The target is a LUD domain-containing protein from Halobellus.

Target sequence: MKTDSVDDFASSLSEAGGEYTRTTAREFETALSAAVELPAVGAPLGLDSVSLGGTDVQLPPTPRLLLEAETGVTRVHGGVIEHGSFVIRSDETGTEPVSLYPPKHVGVLRASDLHDDFDATASWLDGEFQSGRDSAVVATGASATADMGKIVDGVHGPQTVHAIILTDR

Starting binder: MRRRRRRRRYVQVVVELRDPNILRIRLPRPDEPPPVEEKRERVRARAEALLRGADPRERRTLARFLELALRLIEYFR

Predicted complex (target, then binder):
């Protein structure tokens, strides 16, 4: 059972400035609606029991939708418990730009996708690269305030980060 | 079978600090496999550049990400 791991991840995420909701697959759409600020764009979650179909999240992600969106919704493929980090692998469905370009990122992850630390994360990434993936992003917490120099340089990364954690997956 | 040995020797990576709180890891381009020490030097230099604009919270996050980057470079050496 991953209850203690979820608590530890949520604590680390909160310390890094992120928000979270624990939910189940059954309650997913309610949790999503509460976390999302419209207009919202998404990439396919790739999960059996939850999807973005029938929600207010628009798919597929086009350049116009990315530019207009307040929220990007994606799968998060791993969570690093020690640091509260999201691990997001690249794909051809737009997951990376959807996770980084809108000012808010809502990441959907399963409790079973939590990793203890950097070493466990590296081992998982090794498996992903062997299977044909070619990149991943590790992101920790929300971006700092708007007075950062990186905003002047075309800031990458969301100002608000929210994890929806599927505790029954 | 030799899957475990081939996978270890096959995978090389590039680690990029994109922002104080965002790290990218990827496979290198065909002409890009620098020595491990050069990879470490690049990451340290990038971290120093990011520190110049970082507030105290960002400095803590960046320190953790520098540690992560160096561990990833070592793991995939």
């Amino acid at each position: 059972m991953k209850t203690d791991s979820v608590d530890d991840f949520a604590s680390s995420l909160s310390e890094a400035g992120g928000e979270y909701t624990r939910t189940t697959a059954r309650e997913f759409e309610t949790a999503l609606s509460a976390a999302v600020e419209l207009p919202a764009v998404g990439a396919p979650l790739g999960l059996d029991s939850v999807s973005l179909g029938g929600t207010d999240v628009q798919l597929p992600p086009t350049p116009r939708l990315l530019l207009e969106a307040e929220t990007g919704v994606t799968r998060v493929h791993g969570g690093v418990i020690e640091h509260g980090s999201f691990v997001i692998r690249s794909d051809e469905t737009g997951t990376e730009p959807v996770s980084l370009y809108p000012p808010k990122h809502v990441g959907v992850l399963r409790a079973s996708d939590l990793h203890d630390d950097f070493d466990a994360t590296a081992s998982w990434l090794d498996g992903e690269f062997q299977s044909g993936r070619d990149s991943a992003v590790v992101a920790t917490g929300a971006s700092a305030t708007a007075d950062m120099g990186k905003i002047v340089d075309g800031v990458h990364g969301p100002q608000t980060v929210h994890a929806i954690i599927l505790t029954d997956r | 079978m030799r899957r475990r040995r081939r996978r270890r020797r096959y995978v090389q990576v590039v680690v990029e600090l994109r922002d104080p709180n965002i790290l990218r890891i990827r496979l290198p381009r065909p002409d890009e496999p620098p020595p491990v020490e050069e990879k470490r030097e690049r990451v340290r230099a990038r971290a120093e550049a990011l520190l110049r604009g970082a507030d105290p919270r960002e400095r803590r996050t960046l320190a953790r990400f520098l540690e992560l980057a160096l561990r990833l470079i070592e793991y995939f050496r």

All structures and outcomes here come from computation, and none from experiment.

Problem: In the first trial, is I25Y/E58L one to keep, cut or shrug at? Ile25, on the binder's second strand, nestles against the target's Leu125, Phe129 and Ala136. Glu58, on its second helix, meets target Ala144.

Solution: Cut it; predicted binding worsens. No reliable bound structure emerges. Tyrosine may crowd the hydrophobic site, though either swap could be responsible.

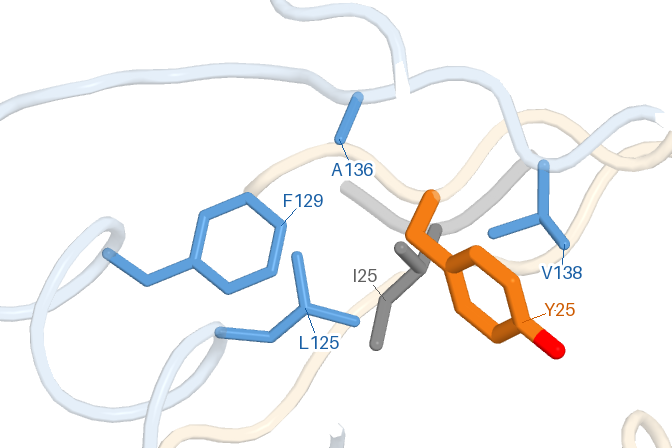
I25Y near target Leu125, Phe129 and Ala136, with the old side chain gray, the new one orange and target residues blue. Here and below, any dashes link polar atoms that lie close in one sampled model; the description keeps to bonds found in a majority of the models.

Problem: Would R24H/L68Y hurt predicted binding? The binder's strand residue Arg24 forms a salt bridge with target Glu96, and its helix residue Leu68 touches target Phe118 and Val138.

Solution: No, it is predicted to have no real effect. His24 gives up the bridge and rests on target Ser135, while Tyr68 keeps Phe118 and hydrogen-bonds to target His83. Gains and losses may cancel.

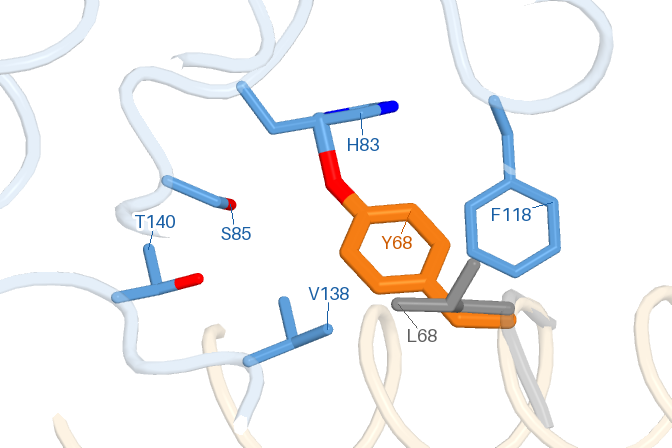
L68Y beside target His83, Phe118 and Val138.

Problem: Would E58Q/F76L tighten or loosen the modelled grip? On the binder's second helix, Glu58 touches target Ala144, and Phe76 lies against target Leu125, Asp126 and Phe129.

Solution: It is predicted to loosen it, and the complex cannot be modelled with confidence. Leucine may cover this patch less well than a ring, but Gln58 could also contribute.

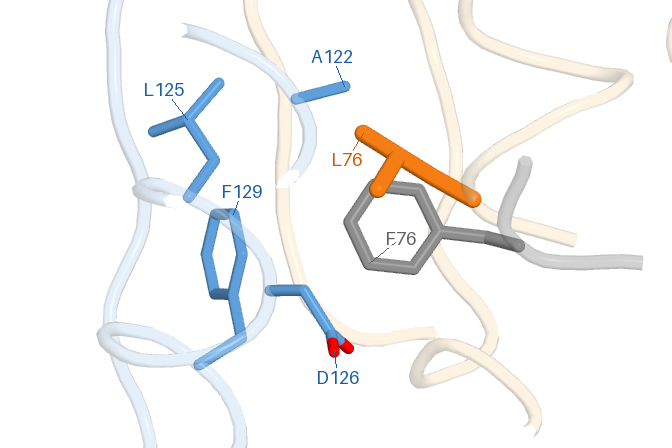
F76L among target Leu125, Asp126 and Phe129.

Problem: Is I25Q/L68Y predicted to bind better or worse than the baseline, still the starting design? Binder Ile25 contacts target Leu125, Phe129 and Ala136, and binder Leu68 contacts Phe118 and Val138.

Solution: Worse; computed binding drops, with no dependable pose. Tyr68 is tolerated in the second trial, so suspicion falls on placing polar glutamine in a greasy site.

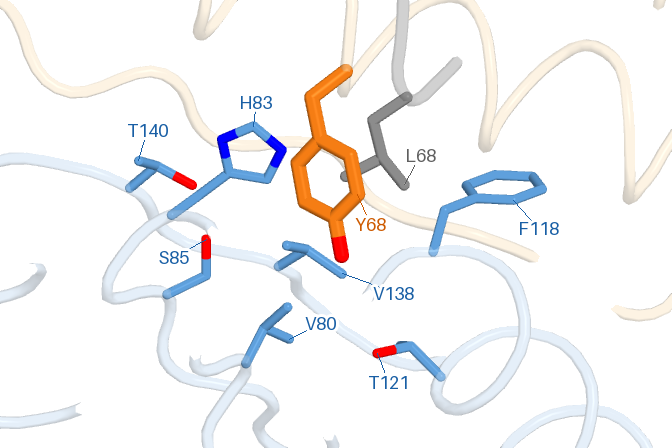
L68Y with target His83, Phe118 and Val138.

Problem: What is the call on R18L/R64M? Arg18, on the binder's first strand, has no lasting target contact, and Arg64, on its second helix, leans on target His83.

Solution: Keep it; predicted binding improves greatly, making this the baseline. Leu18 grazes target Leu100 and Val155, and Met64 adds target Phe118 and Thr140 to His83. Binder Arg8 also gains a salt bridge to target Asp126. Nonpolar side chains probably suit these surfaces better than charged ones, though the credit cannot be divided.

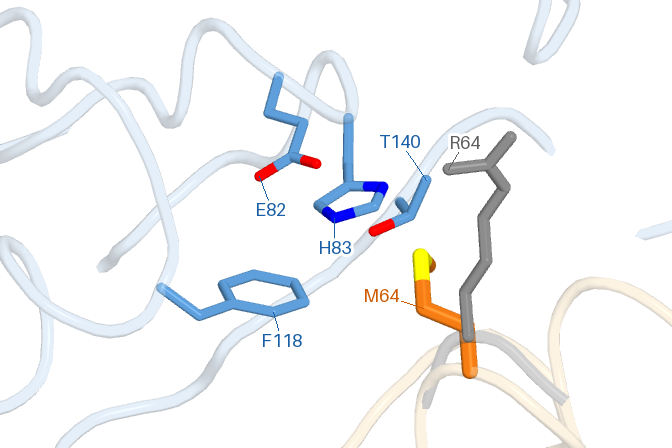
R64M next to target His83, Phe118 and Thr140.

Problem: Would I22L/Y75D harm computed binding? The binder's strand residue Ile22 touches target Leu100, and its helix residue Tyr75 covers target Ala122 and Asp126.

Solution: Yes, it is predicted to hurt badly. Leu22 adds target Ala139 and His156, but Asp75 loses steady contact, and Arg8's bridge disappears. Replacing a ring with a negative charge near target Asp126 is the likelier cause.

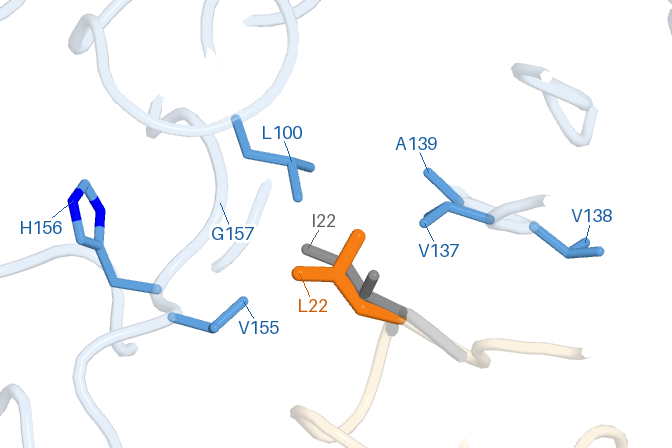
I22L near target Leu100, Ala139 and His156.

Problem: Does L18A/R71E tighten or loosen the predicted hold? Binder Leu18 brushes target Leu100 and Val155, while Arg71, on the second helix, makes a salt bridge with target Asp119.

Solution: The model has it loosening sharply. Ala18 only skims Val155, and Glu71 holds no stable contact. Repulsion from Asp119 is plausible, perhaps compounded by the smaller side chain at 18.

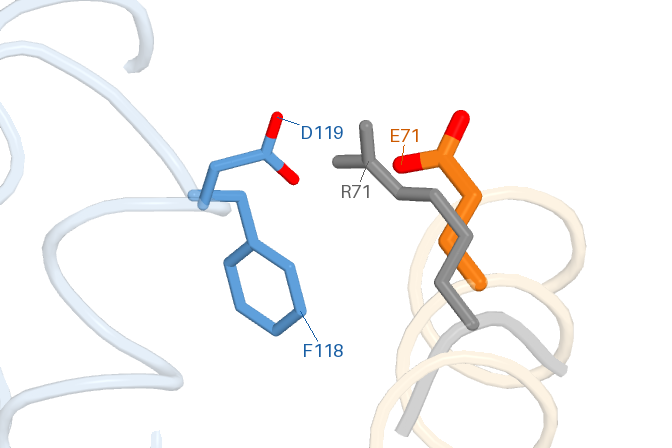
R71E facing target Phe118 and Asp119.

Problem: Is R9S/R57L worth ordering over the baseline? The binder's loop residue Arg9 grazes target Gln130, and its helix residue Arg57 skims target Ala16, Gly17, Ala142 and Ala144.

Solution: Predicted binding is about the same, so the baseline stays. Ser9 hydrogen-bonds to target Asp126 as Arg8's bridge goes, and Leu57 has no steady partner. Neither replaced arginine seems to contribute much.

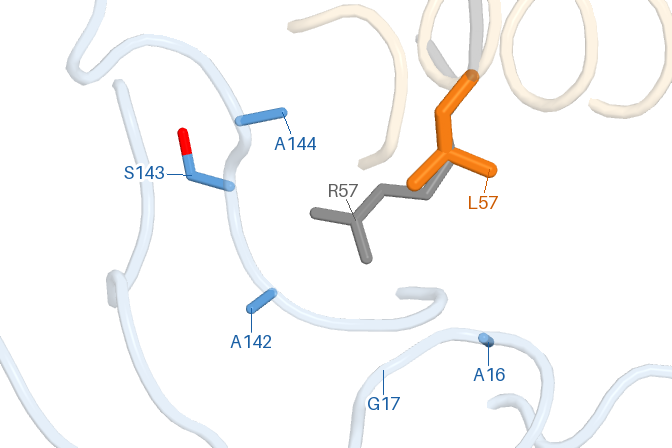
R57L near target Ala16, Gly17, Ala142 and Ala144.

Problem: Keep, cut or indifferent on V11R/L68I? The binder's loop residue Val11 rests on target Phe129, and its helix residue Leu68 on target Phe118.

Solution: Cut; computed binding worsens. Arg11 loses its footing on the target. Ile68 still touches Phe118, but binder Met64 no longer does. Lost nonpolar cover on both phenylalanines may explain the drop.

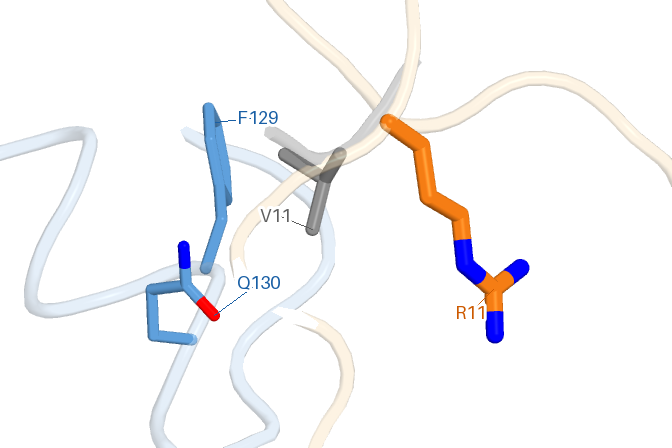
V11R beside target Phe129 and Gln130.

Problem: Would R24H/L50W/R57Y/F76W be expected to weaken binding? Binder Arg24 engages target Glu96 and Val137, and Phe76 meets Leu125, Asp126 and Phe129. Binder Leu50, on the first helix, and Arg57 make only glancing contacts.

Solution: Yes, severely, by prediction. No trustworthy pose is found, so contacts cannot identify the cause. Several larger rings at once may simply not fit.

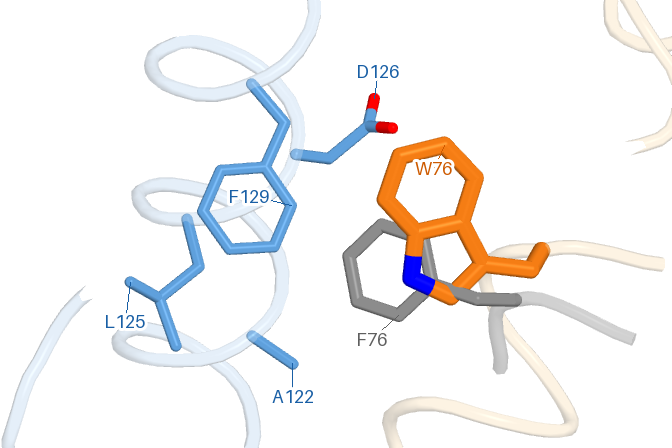
F76W among target Leu125, Asp126 and Phe129.

Problem: Would L23H/R24H/R57W/F65H make the modelled grip tighter or looser? The binder's strand residue Leu23 meets target Val138 through both backbone and side chain, and its helix residue Phe65 spans target Val138, Ala139 and Thr140. Binder Arg24 bridges to Glu96, while Arg57 is peripheral.

Solution: Much looser, the calculation says. His23 retains only the backbone hydrogen bond, His65 only Thr140, His24 shifts to target Ser135, and Trp57 finds no lasting partner. Polar histidines probably serve Val138 poorly, though no swap is isolated.

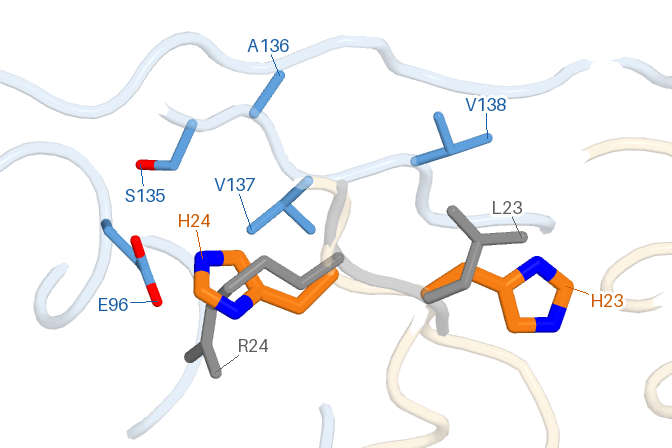
R24H and L23H along target Glu96, Ser135, Val137 and Val138.

Problem: Is V11I/D19T predicted to bind better or worse than the baseline? Binder Val11 touches target Phe129, and Asp19, on the first strand, skims target Ser143, Lys150, Val155 and Gly157.

Solution: Better; predicted binding improves, and this becomes the baseline. Ile11 reaches target Gln130 as well as Phe129, and Thr19 settles against Val155. A longer hydrophobe and an uncharged, branched residue may each fit more closely.

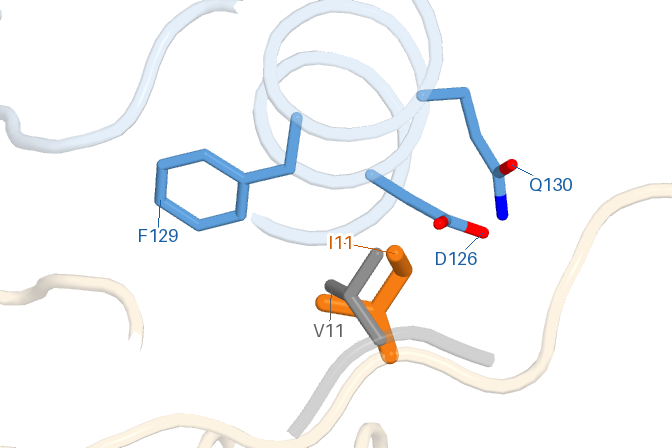
V11I with target Phe129 and Gln130.

Problem: What is the verdict on R8L/N21T/I25V/R71Y? In the binder's loops, Arg8 engages target Asp126 and Gln130, and Asn21 hydrogen-bonds along target Thr140 to Ser143. Binder Ile25 contacts Leu125, Phe129 and Ala136, and Arg71 bridges to Asp119.

Solution: Keep; modelled binding improves, and all four swaps enter the baseline. Leu8 merely brushes Gln130, and Thr21 retains only the backbone bond to Thr140. Val25 keeps Leu125, Phe129 and its backbone bond to Ala136. Tyr71 hydrogen-bonds to Asp119 and lies against target Ala122. That added packing may outweigh the lost polar contacts, but the gain belongs to the group.

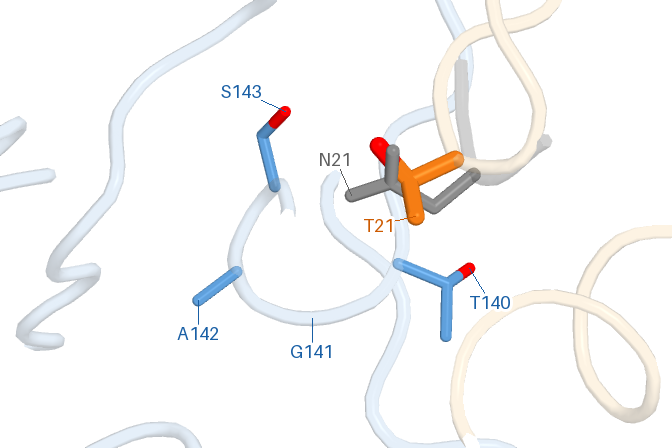
N21T alongside target Thr140, Gly141, Ala142 and Ser143.

Problem: Would R24S/L50V hurt predicted binding? Binder Arg24 pairs with target Glu96 and lies over Val137, while binder Leu50 has no steady contact.

Solution: Yes, a large loss is predicted. Ser24 only skims target Ala136 and Val137, Val50 stays unengaged, and binder Leu23 loses its packing against target Val138. Serine may be too short to support this strand. The lost bridge alone is a doubtful explanation, since the second trial tolerates that loss.

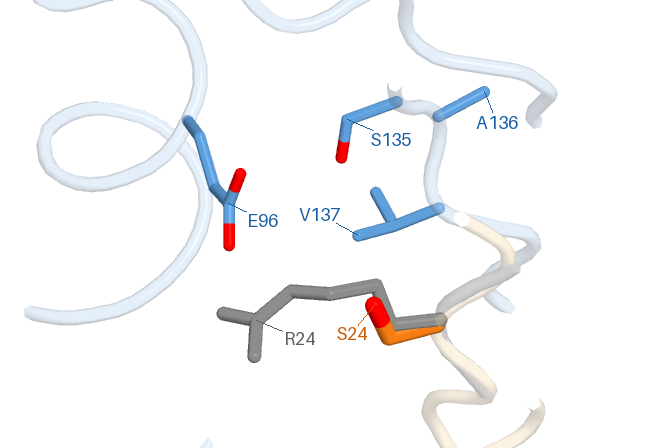
R24S near target Glu96, Ala136 and Val137.

Problem: Does L8S/G53T tighten or loosen the computed grip? The binder's loop residue Leu8 grazes target Gln130, and Gly53, on its first helix, grazes target Met148.

Solution: Neither, by prediction, and the baseline stands. Ser8 hydrogen-bonds to target Asp126, and Thr53 makes no lasting contact. Both positions appear peripheral.

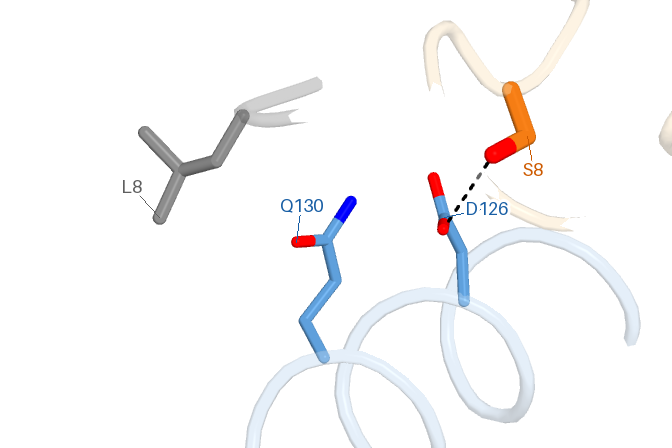
L8S near target Asp126 and Gln130, with the old binder laid onto the new pose.

The best design overall carries R8L/V11I/R18L/D19T/N21T/I25V/R64M/R71Y and is predicted to bind far better than the start.

Final binder: MRRRRRRLRYIQVVVELLTPTILRVRLPRPDEPPPVEEKRERVRARAEALLRGADPRERRTLAMFLELALYLIEYFR

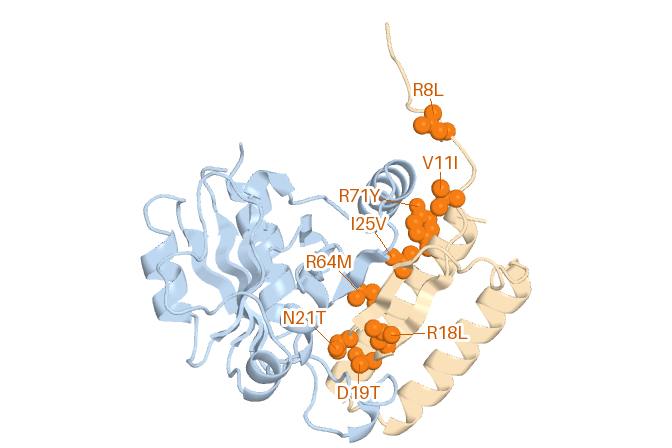
The whole final complex, with the target pale blue, the binder pale orange and side chains that differ from the start as orange spheres.

The predictions favor a binder whose positions 21, 23, 25 and 27 pair by backbone hydrogen bonds with target Thr140, Val138, Ala136 and Asp134, flanked by nonpolar packing. Around target Leu125 and Phe129, they favor compact hydrophobes at binder positions 11 and 25 and phenylalanine at 76. Binder Leu23 and Phe65 cover target Val138, Met64 and Leu68 cover Phe118, and Leu18 and Thr19 suit the Val155 region.

Tyrosines at binder positions 71 and 75 fit the target helix bearing Asp119, Ala122 and Asp126, and arginine at 24, facing Glu96, is the safest choice tried. The predictions argue against acids at 71 or 75, arginine at 11, polar or bulky residues at 25, and histidines around target Val138. Because every trial combines swaps, each preference remains an inference.